Interviewer: The target is a PAAR domain-containing protein from Burkholderiaceae.

Target sequence: MKKAPIRYNDFSTHNGQDTGRVVTASSTLIIDNLAAALDGDFVDCPKHGRVQLVGGNDGYVENGRYLIVHRCKTTCGAEVLASTDEFEI

Starting minibinder: GKSVEAEMEEYADELIEKAKTASPEERKIIAAKLNSFDSKYRERGSSKLIGKIHFKARRRINEIWREQQ

Designer: Every structure here, like every gain, loss or neutral effect, is a computational estimate rather than a measurement.

Interviewer: What does the substitution A31E, in the binder's second helix, do?

Designer: It is predicted to be helpful, and the variant becomes the current lead. Ala31 has no stable contact with the target, whereas Glu31 rests against the target's Asn63 and hydrogen bonds to its backbone. The longer, polar side chain seems to reach a loop that alanine cannot.

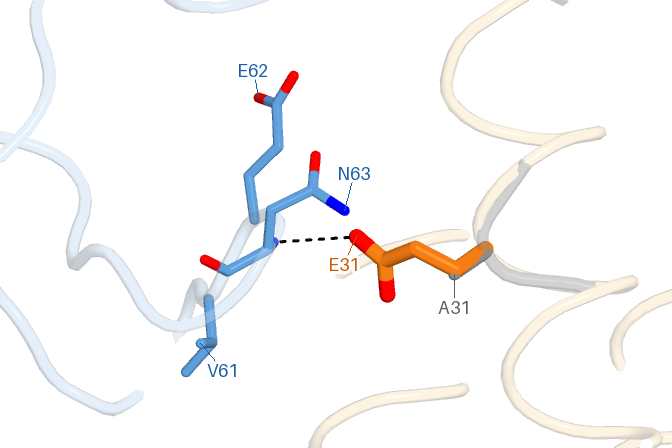
A31E with the target's Val61, Glu62 and Asn63, showing the old side chain in gray, the new one in orange and target residues in blue. The close-ups each come from a single predicted structure, whose polar contacts are dashed; only those that persist from model to model count as bonds in the text.

Interviewer: What about E31N at the same position?

Designer: Predicted binding is reduced, so Glu31 stays. Asparagine is shorter and loses touch with the target's Asn63, which suggests that polarity without reach is not enough. The binder's Asn35 also loses its hydrogen bond to Asn63, and its Arg66 loses packing and a salt bridge with the target's Asp58.

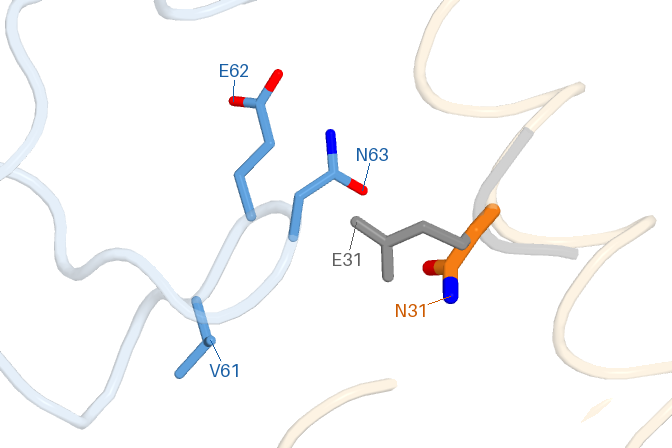
E31N beside the target's Val61, Glu62 and Asn63.

Interviewer: And E31R?

Designer: That is predicted to be very damaging, and the current lead stands. The variant cannot be placed reliably on the target, so there are no new contacts to interpret. Arginine has ample length, so its reversed charge or bulk may be the problem. Its side chain also cannot accept a hydrogen bond as glutamate does.

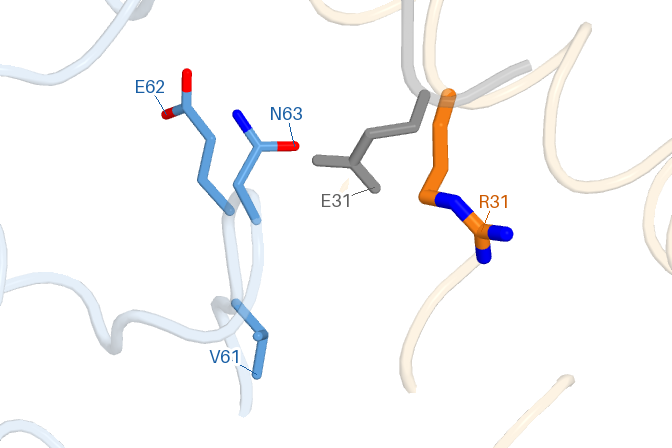
The E31R site with target residues Val61, Glu62 and Asn63.

Interviewer: One turn along that helix, how does N35D fare?

Designer: It is predicted to be tolerated, with no gain, and is not carried forward. Like asparagine, the similarly shaped aspartate touches the target's Thr28 and hydrogen bonds to Asn63. It brings a negative charge near the target's Glu62, and the binder's Glu31 loses its contacts with Asn63. The contacts don't explain why those changes have no apparent cost.

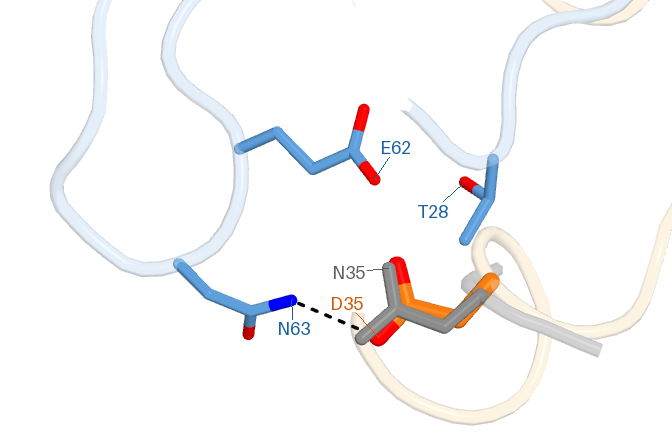
N35D with the target's Thr28, Glu62 and Asn63.

Interviewer: In the binder's third helix, what happens with R59G?

Designer: It ranks far lower, so Arg59 remains. The long arginine side chain lies against the target's Tyr60 and Ile89, while glycine only grazes the target's Gly59 and Tyr60. The binder's Phe55 picks up the target's Pro5, but its Arg66 loses packing and the salt bridge with Asp58. Lost surface contact is a likely cause, and glycine may also loosen the helix.

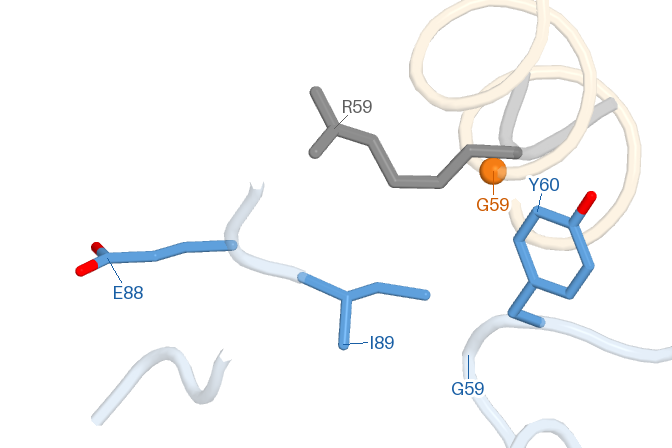
R59G among target residues Gly59, Tyr60, Glu88 and Ile89.

Interviewer: How about R66E, near the end of that helix?

Designer: This variant is predicted to bind worse and is set aside. In the current lead, Arg66 leans on the target's Asp58, hydrogen bonds to its backbone and forms a salt bridge with it. Glutamate keeps none of this, as one would expect from an acid facing another acid.

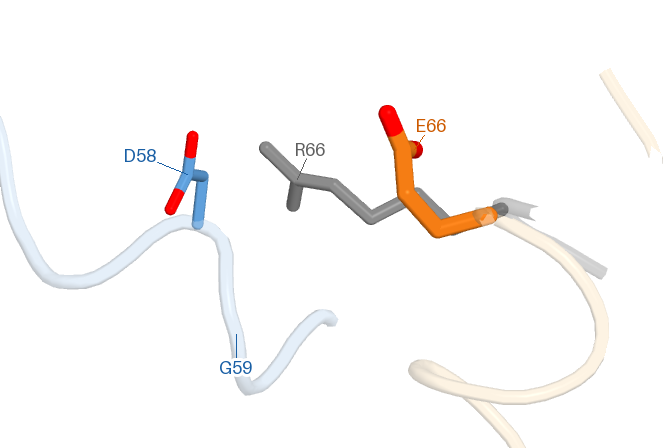
R66E near the target's Asp58 and Gly59.

Interviewer: What comes of F55V, also in the third helix?

Designer: It is predicted to be harmful, so Phe55 is kept. Its ring sits against a hydrophobic patch formed by the target's Leu29, Tyr60 and Phe87. Valine still touches these, plus Ile89, but contacts shift elsewhere: the binder's Asn35 and Arg59 gain hydrogen bonds, while its Glu31, His54 and Arg66 lose some packing. A smaller side chain probably fills the patch less well, even when it reaches the same residues.

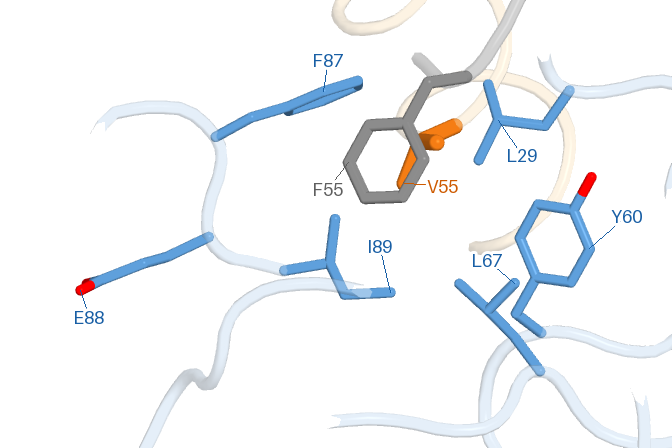
F55V with the target's Leu29, Tyr60, Leu67, Phe87, Glu88 and Ile89.

Interviewer: Back at binder position 59, what does R59E do?

Designer: Predicted binding is greatly reduced, and arginine again stays. Glutamate gives up the target's Tyr60 and Ile89 and merely brushes its Gly59. The binder's Lys48 gains a salt bridge to the target's Asp32, but Arg66 loses its own to Asp58. Since glutamate suits a helix much better than glycine does, lost contacts are the more plausible explanation for both results.

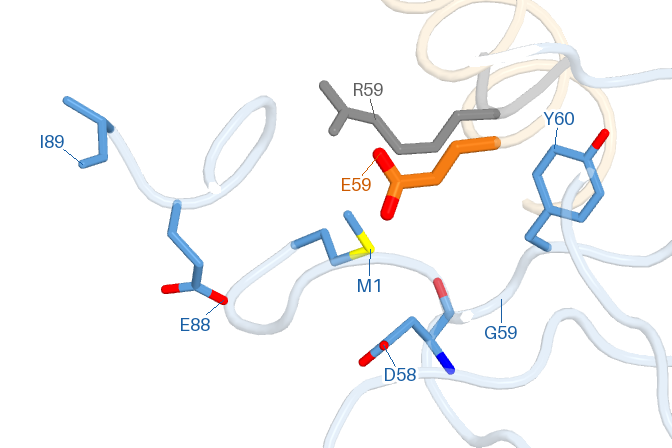
R59E with target residues including Asp58, Gly59, Tyr60, Glu88 and Ile89.

Interviewer: And at position 55, F55Y?

Designer: Predicted binding is essentially unchanged, and the current lead keeps phenylalanine. Tyrosine covers the target's Leu29, Tyr60 and Phe87 and extends to Leu67 and Ile89, while the binder's Asn35 loses its hydrogen bond to Asn63. Set beside valine, this suggests that the aromatic ring matters and the hydroxyl adds no net benefit.

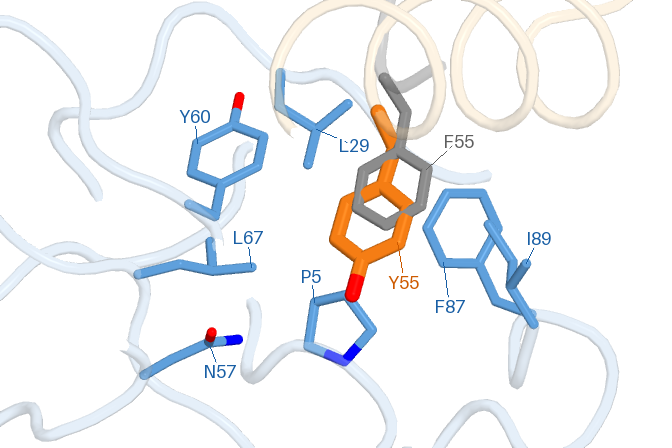
F55Y with target residues including Leu29, Tyr60, Leu67, Phe87 and Ile89.

Interviewer: What is the effect of G51A, a turn earlier in the third helix?

Designer: It is predicted to be advantageous, and it joins A31E in the current lead. Glycine only skims the target's Leu29, Ile30 and Phe87, whereas alanine sets a methyl group against the Phe87 ring. That hydrophobic contact, perhaps with a steadier helix, could account for the gain. It comes even though the binder's Arg66 loses its packing and salt bridge with the target's Asp58.

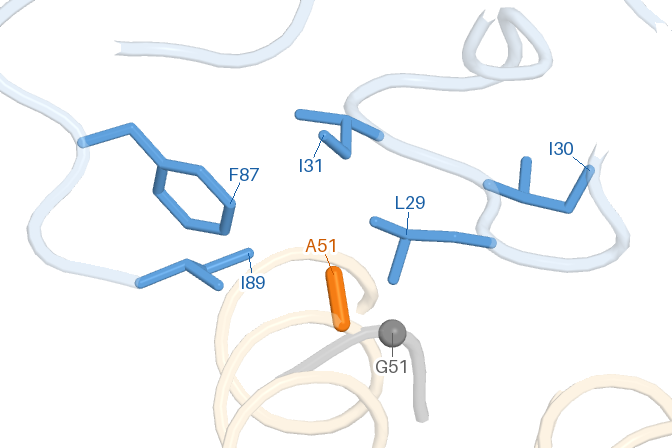
G51A beside the target's Leu29, Ile30, Ile31, Phe87 and Ile89.

Interviewer: On that design, how does F55N fare?

Designer: It is predicted to bind far worse and is dropped. In the current lead, Phe55 nestles against the target's Leu29, Tyr60 and Ile89, but with asparagine no dependable arrangement of the complex emerges. A small polar amide presumably offers neither the ring of tyrosine nor the hydrophobic surface of valine.

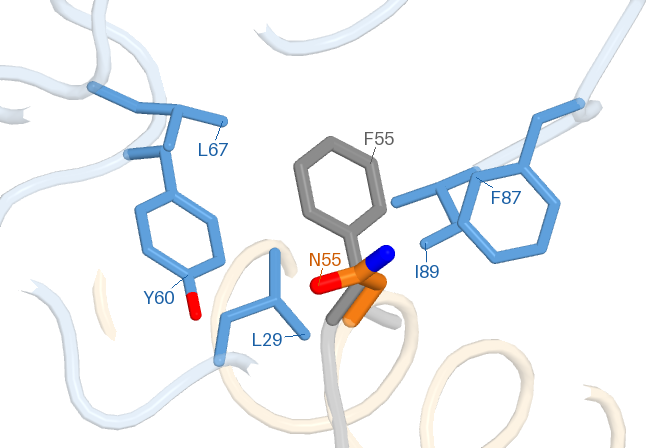
F55N laid onto the earlier design's pose, with the target's Leu29, Tyr60, Leu67, Phe87 and Ile89.

Interviewer: Returning to the second helix, what about D38Y?

Designer: Predicted binding is improved, making this the current lead. Both aspartate and tyrosine contact the target's Ile30, but a broad ring is probably a better partner for that hydrophobic side chain than a charged carboxylate. The binder's Arg59 also regains contact with the target's Ile89.

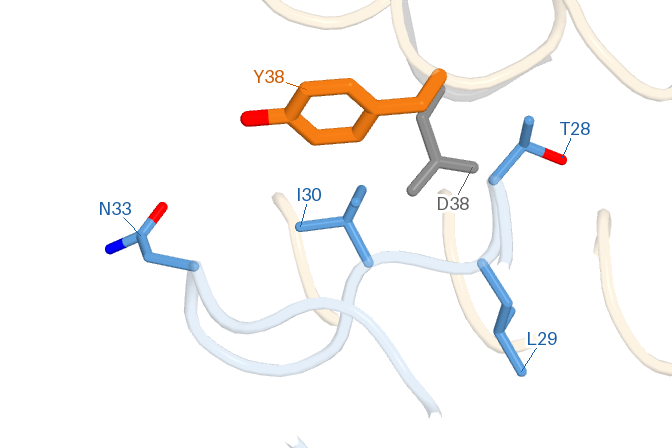
D38Y with the target's Thr28, Leu29, Ile30 and Asn33.

Interviewer: How does the trial of N62E, in the third helix, turn out?

Designer: The variant ranks lower, so Asn62 stays. Asparagine both touches the target's Val61 and hydrogen bonds to its backbone. Glutamate keeps the touch without the bond, possibly because it lacks the amide's hydrogen bond donor. The binder's Glu31 also stops resting against the target's Asn63.

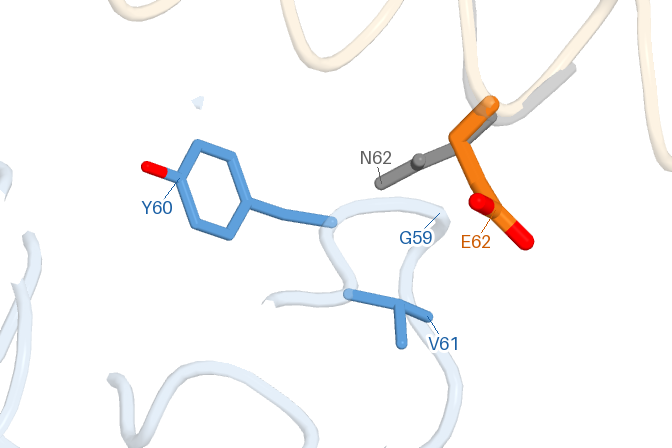
N62E next to the target's Gly59, Tyr60 and Val61.

Interviewer: What does R66E do when made in the current lead?

Designer: Here it is predicted to be harmless, though it brings no gain and is not adopted. Glutamate loses the hydrogen bond to the backbone of the target's Asp58, and the binder's Glu31 loses its packing with Asn63. In this background, however, Arg66 already lacks its salt bridge and packing with Asp58. Having less to lose may be why the same substitution fares differently.

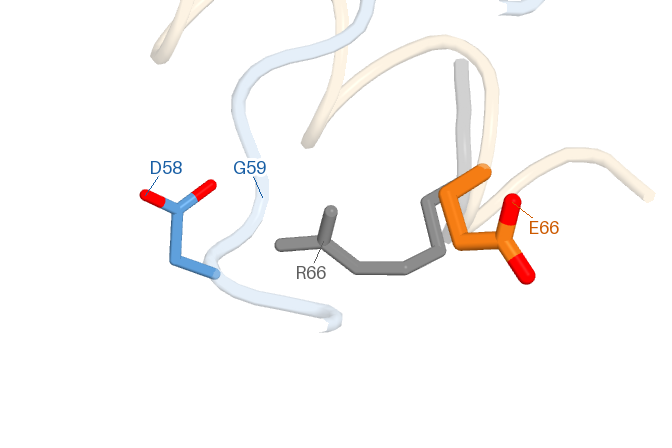
R66E with target residues Asp58 and Gly59.

Interviewer: And a hydrophobic residue there, R66L?

Designer: It ranks about level with the current lead, which keeps arginine. Leucine also drops the bond to the target's Asp58 and finds no lasting contact. The binder's Ser47 gains a hydrogen bond to the backbone of the target's Asp32, while Glu31 again loses packing. Position 66 seems to contribute little in this design.

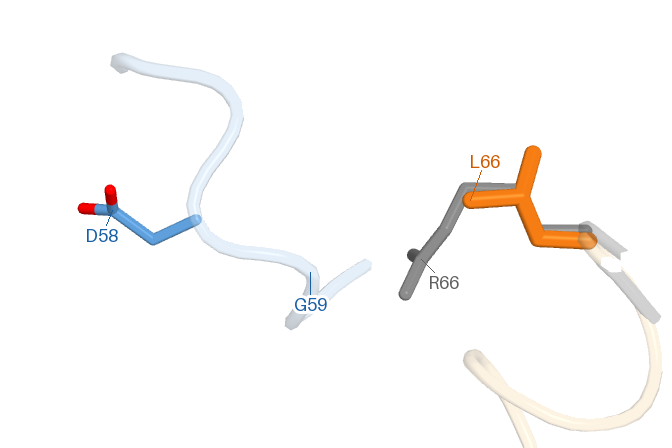
R66L beside the target's Asp58 and Gly59.

Interviewer: What happens with Y38F, which removes the hydroxyl?

Designer: Predicted binding is about the same, and Tyr38 remains. Phenylalanine lies against the target's Ile30 as tyrosine does, so the benefit at this position probably comes from the ring.

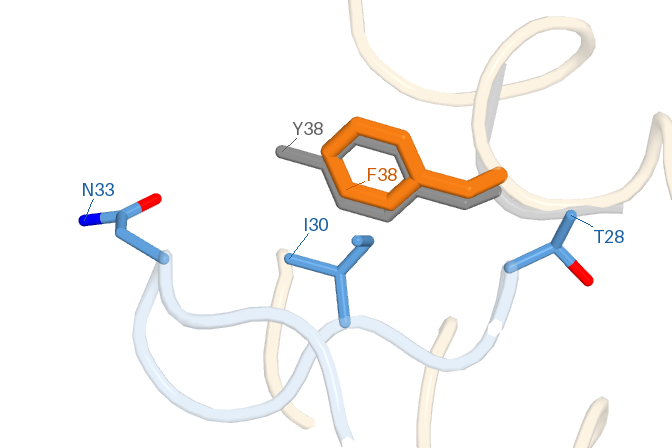
Y38F with the target's Thr28, Ile30 and Asn33.

Interviewer: How about K52G, in the third helix?

Designer: It is predicted to be tolerated, without displacing the current lead. Lys52 makes only glancing contact with the target's Phe87, and glycine is similarly marginal against Ile89. Unlike at binder position 59, removing the side chain appears to sacrifice little of the interface.

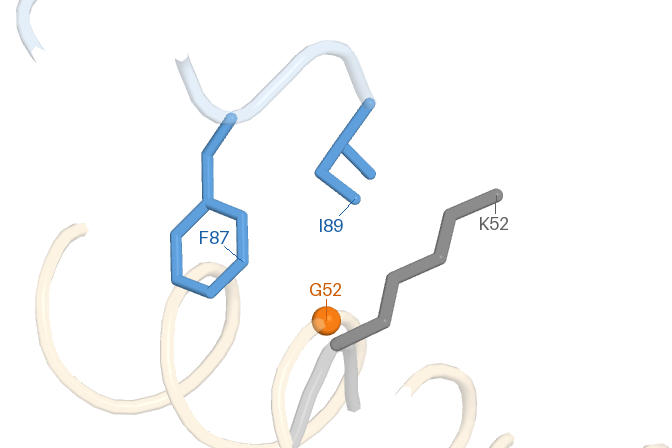
K52G near the target's Phe87 and Ile89.

Interviewer: What does a larger ring at position 38, Y38W, do?

Designer: It leaves predicted binding roughly unchanged, so tyrosine is retained. Tryptophan meets the same target residue, Ile30, and gains no other partner. The site seems to welcome an aromatic face without rewarding extra size.

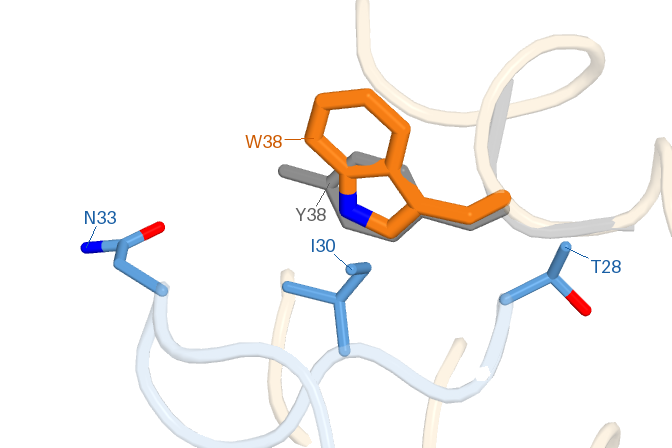
Y38W alongside target residues Thr28, Ile30 and Asn33.

Interviewer: And H54F, in the third helix?

Designer: That substitution is predicted to be highly damaging, and His54 stays. Histidine fits against the target's Thr28 and Leu29, whereas the phenylalanine variant has no trustworthy modelled placement. The site may need a smaller or more polar ring, but the contacts cannot settle that.

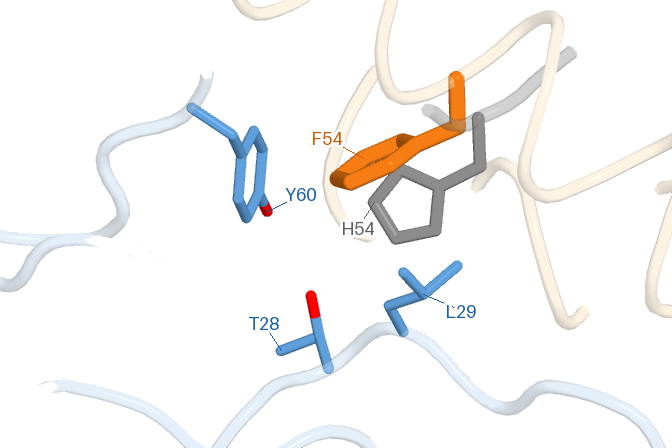
The H54F site with the target's Thr28, Leu29 and Tyr60.

Interviewer: Which design ranks highest overall?

Designer: The one carrying A31E, G51A and D38Y. It is predicted to bind far better than the starting design, and its interface is modelled with confidence.

Its sequence: GKSVEAEMEEYADELIEKAKTASPEERKIIEAKLNSFYSKYRERGSSKLIAKIHFKARRRINEIWREQQ

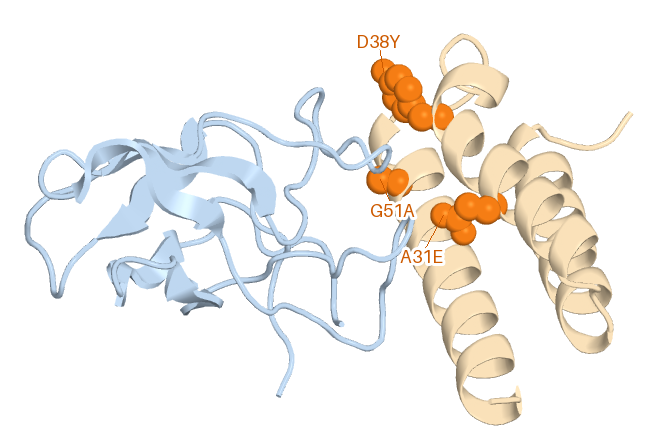
The whole final complex, with the target in pale blue, the binder in pale orange and the side chains that differ from the start as orange spheres.

Interviewer: What does this target want from a binder?

Designer: The predictions favor helices that cover the hydrophobic residues of its loops. That means phenylalanine or tyrosine at binder position 55, facing the target's Leu29, Tyr60, Leu67, Phe87 and Ile89. It also means an aromatic ring at 38 against Ile30, and alanine rather than glycine at 51 against Phe87. The binder's His54 and Arg59 both rank far above the replacements tried.

Around these, the predictions favor polar side chains that reach the target's backbone: glutamate at 31 for Asn63 and asparagine at 62 for Val61. Position 35 accepts asparagine or aspartate. The binder's Arg58 hydrogen bonds to the target's Tyr60 and lies against Glu62, though no trial tests its importance. Position 52 looks permissive, as does 66 once its salt bridge is absent.

They disfavor valine or asparagine at 55, glycine or glutamate at 59, phenylalanine at 54, asparagine or arginine at 31, and glutamate at 62.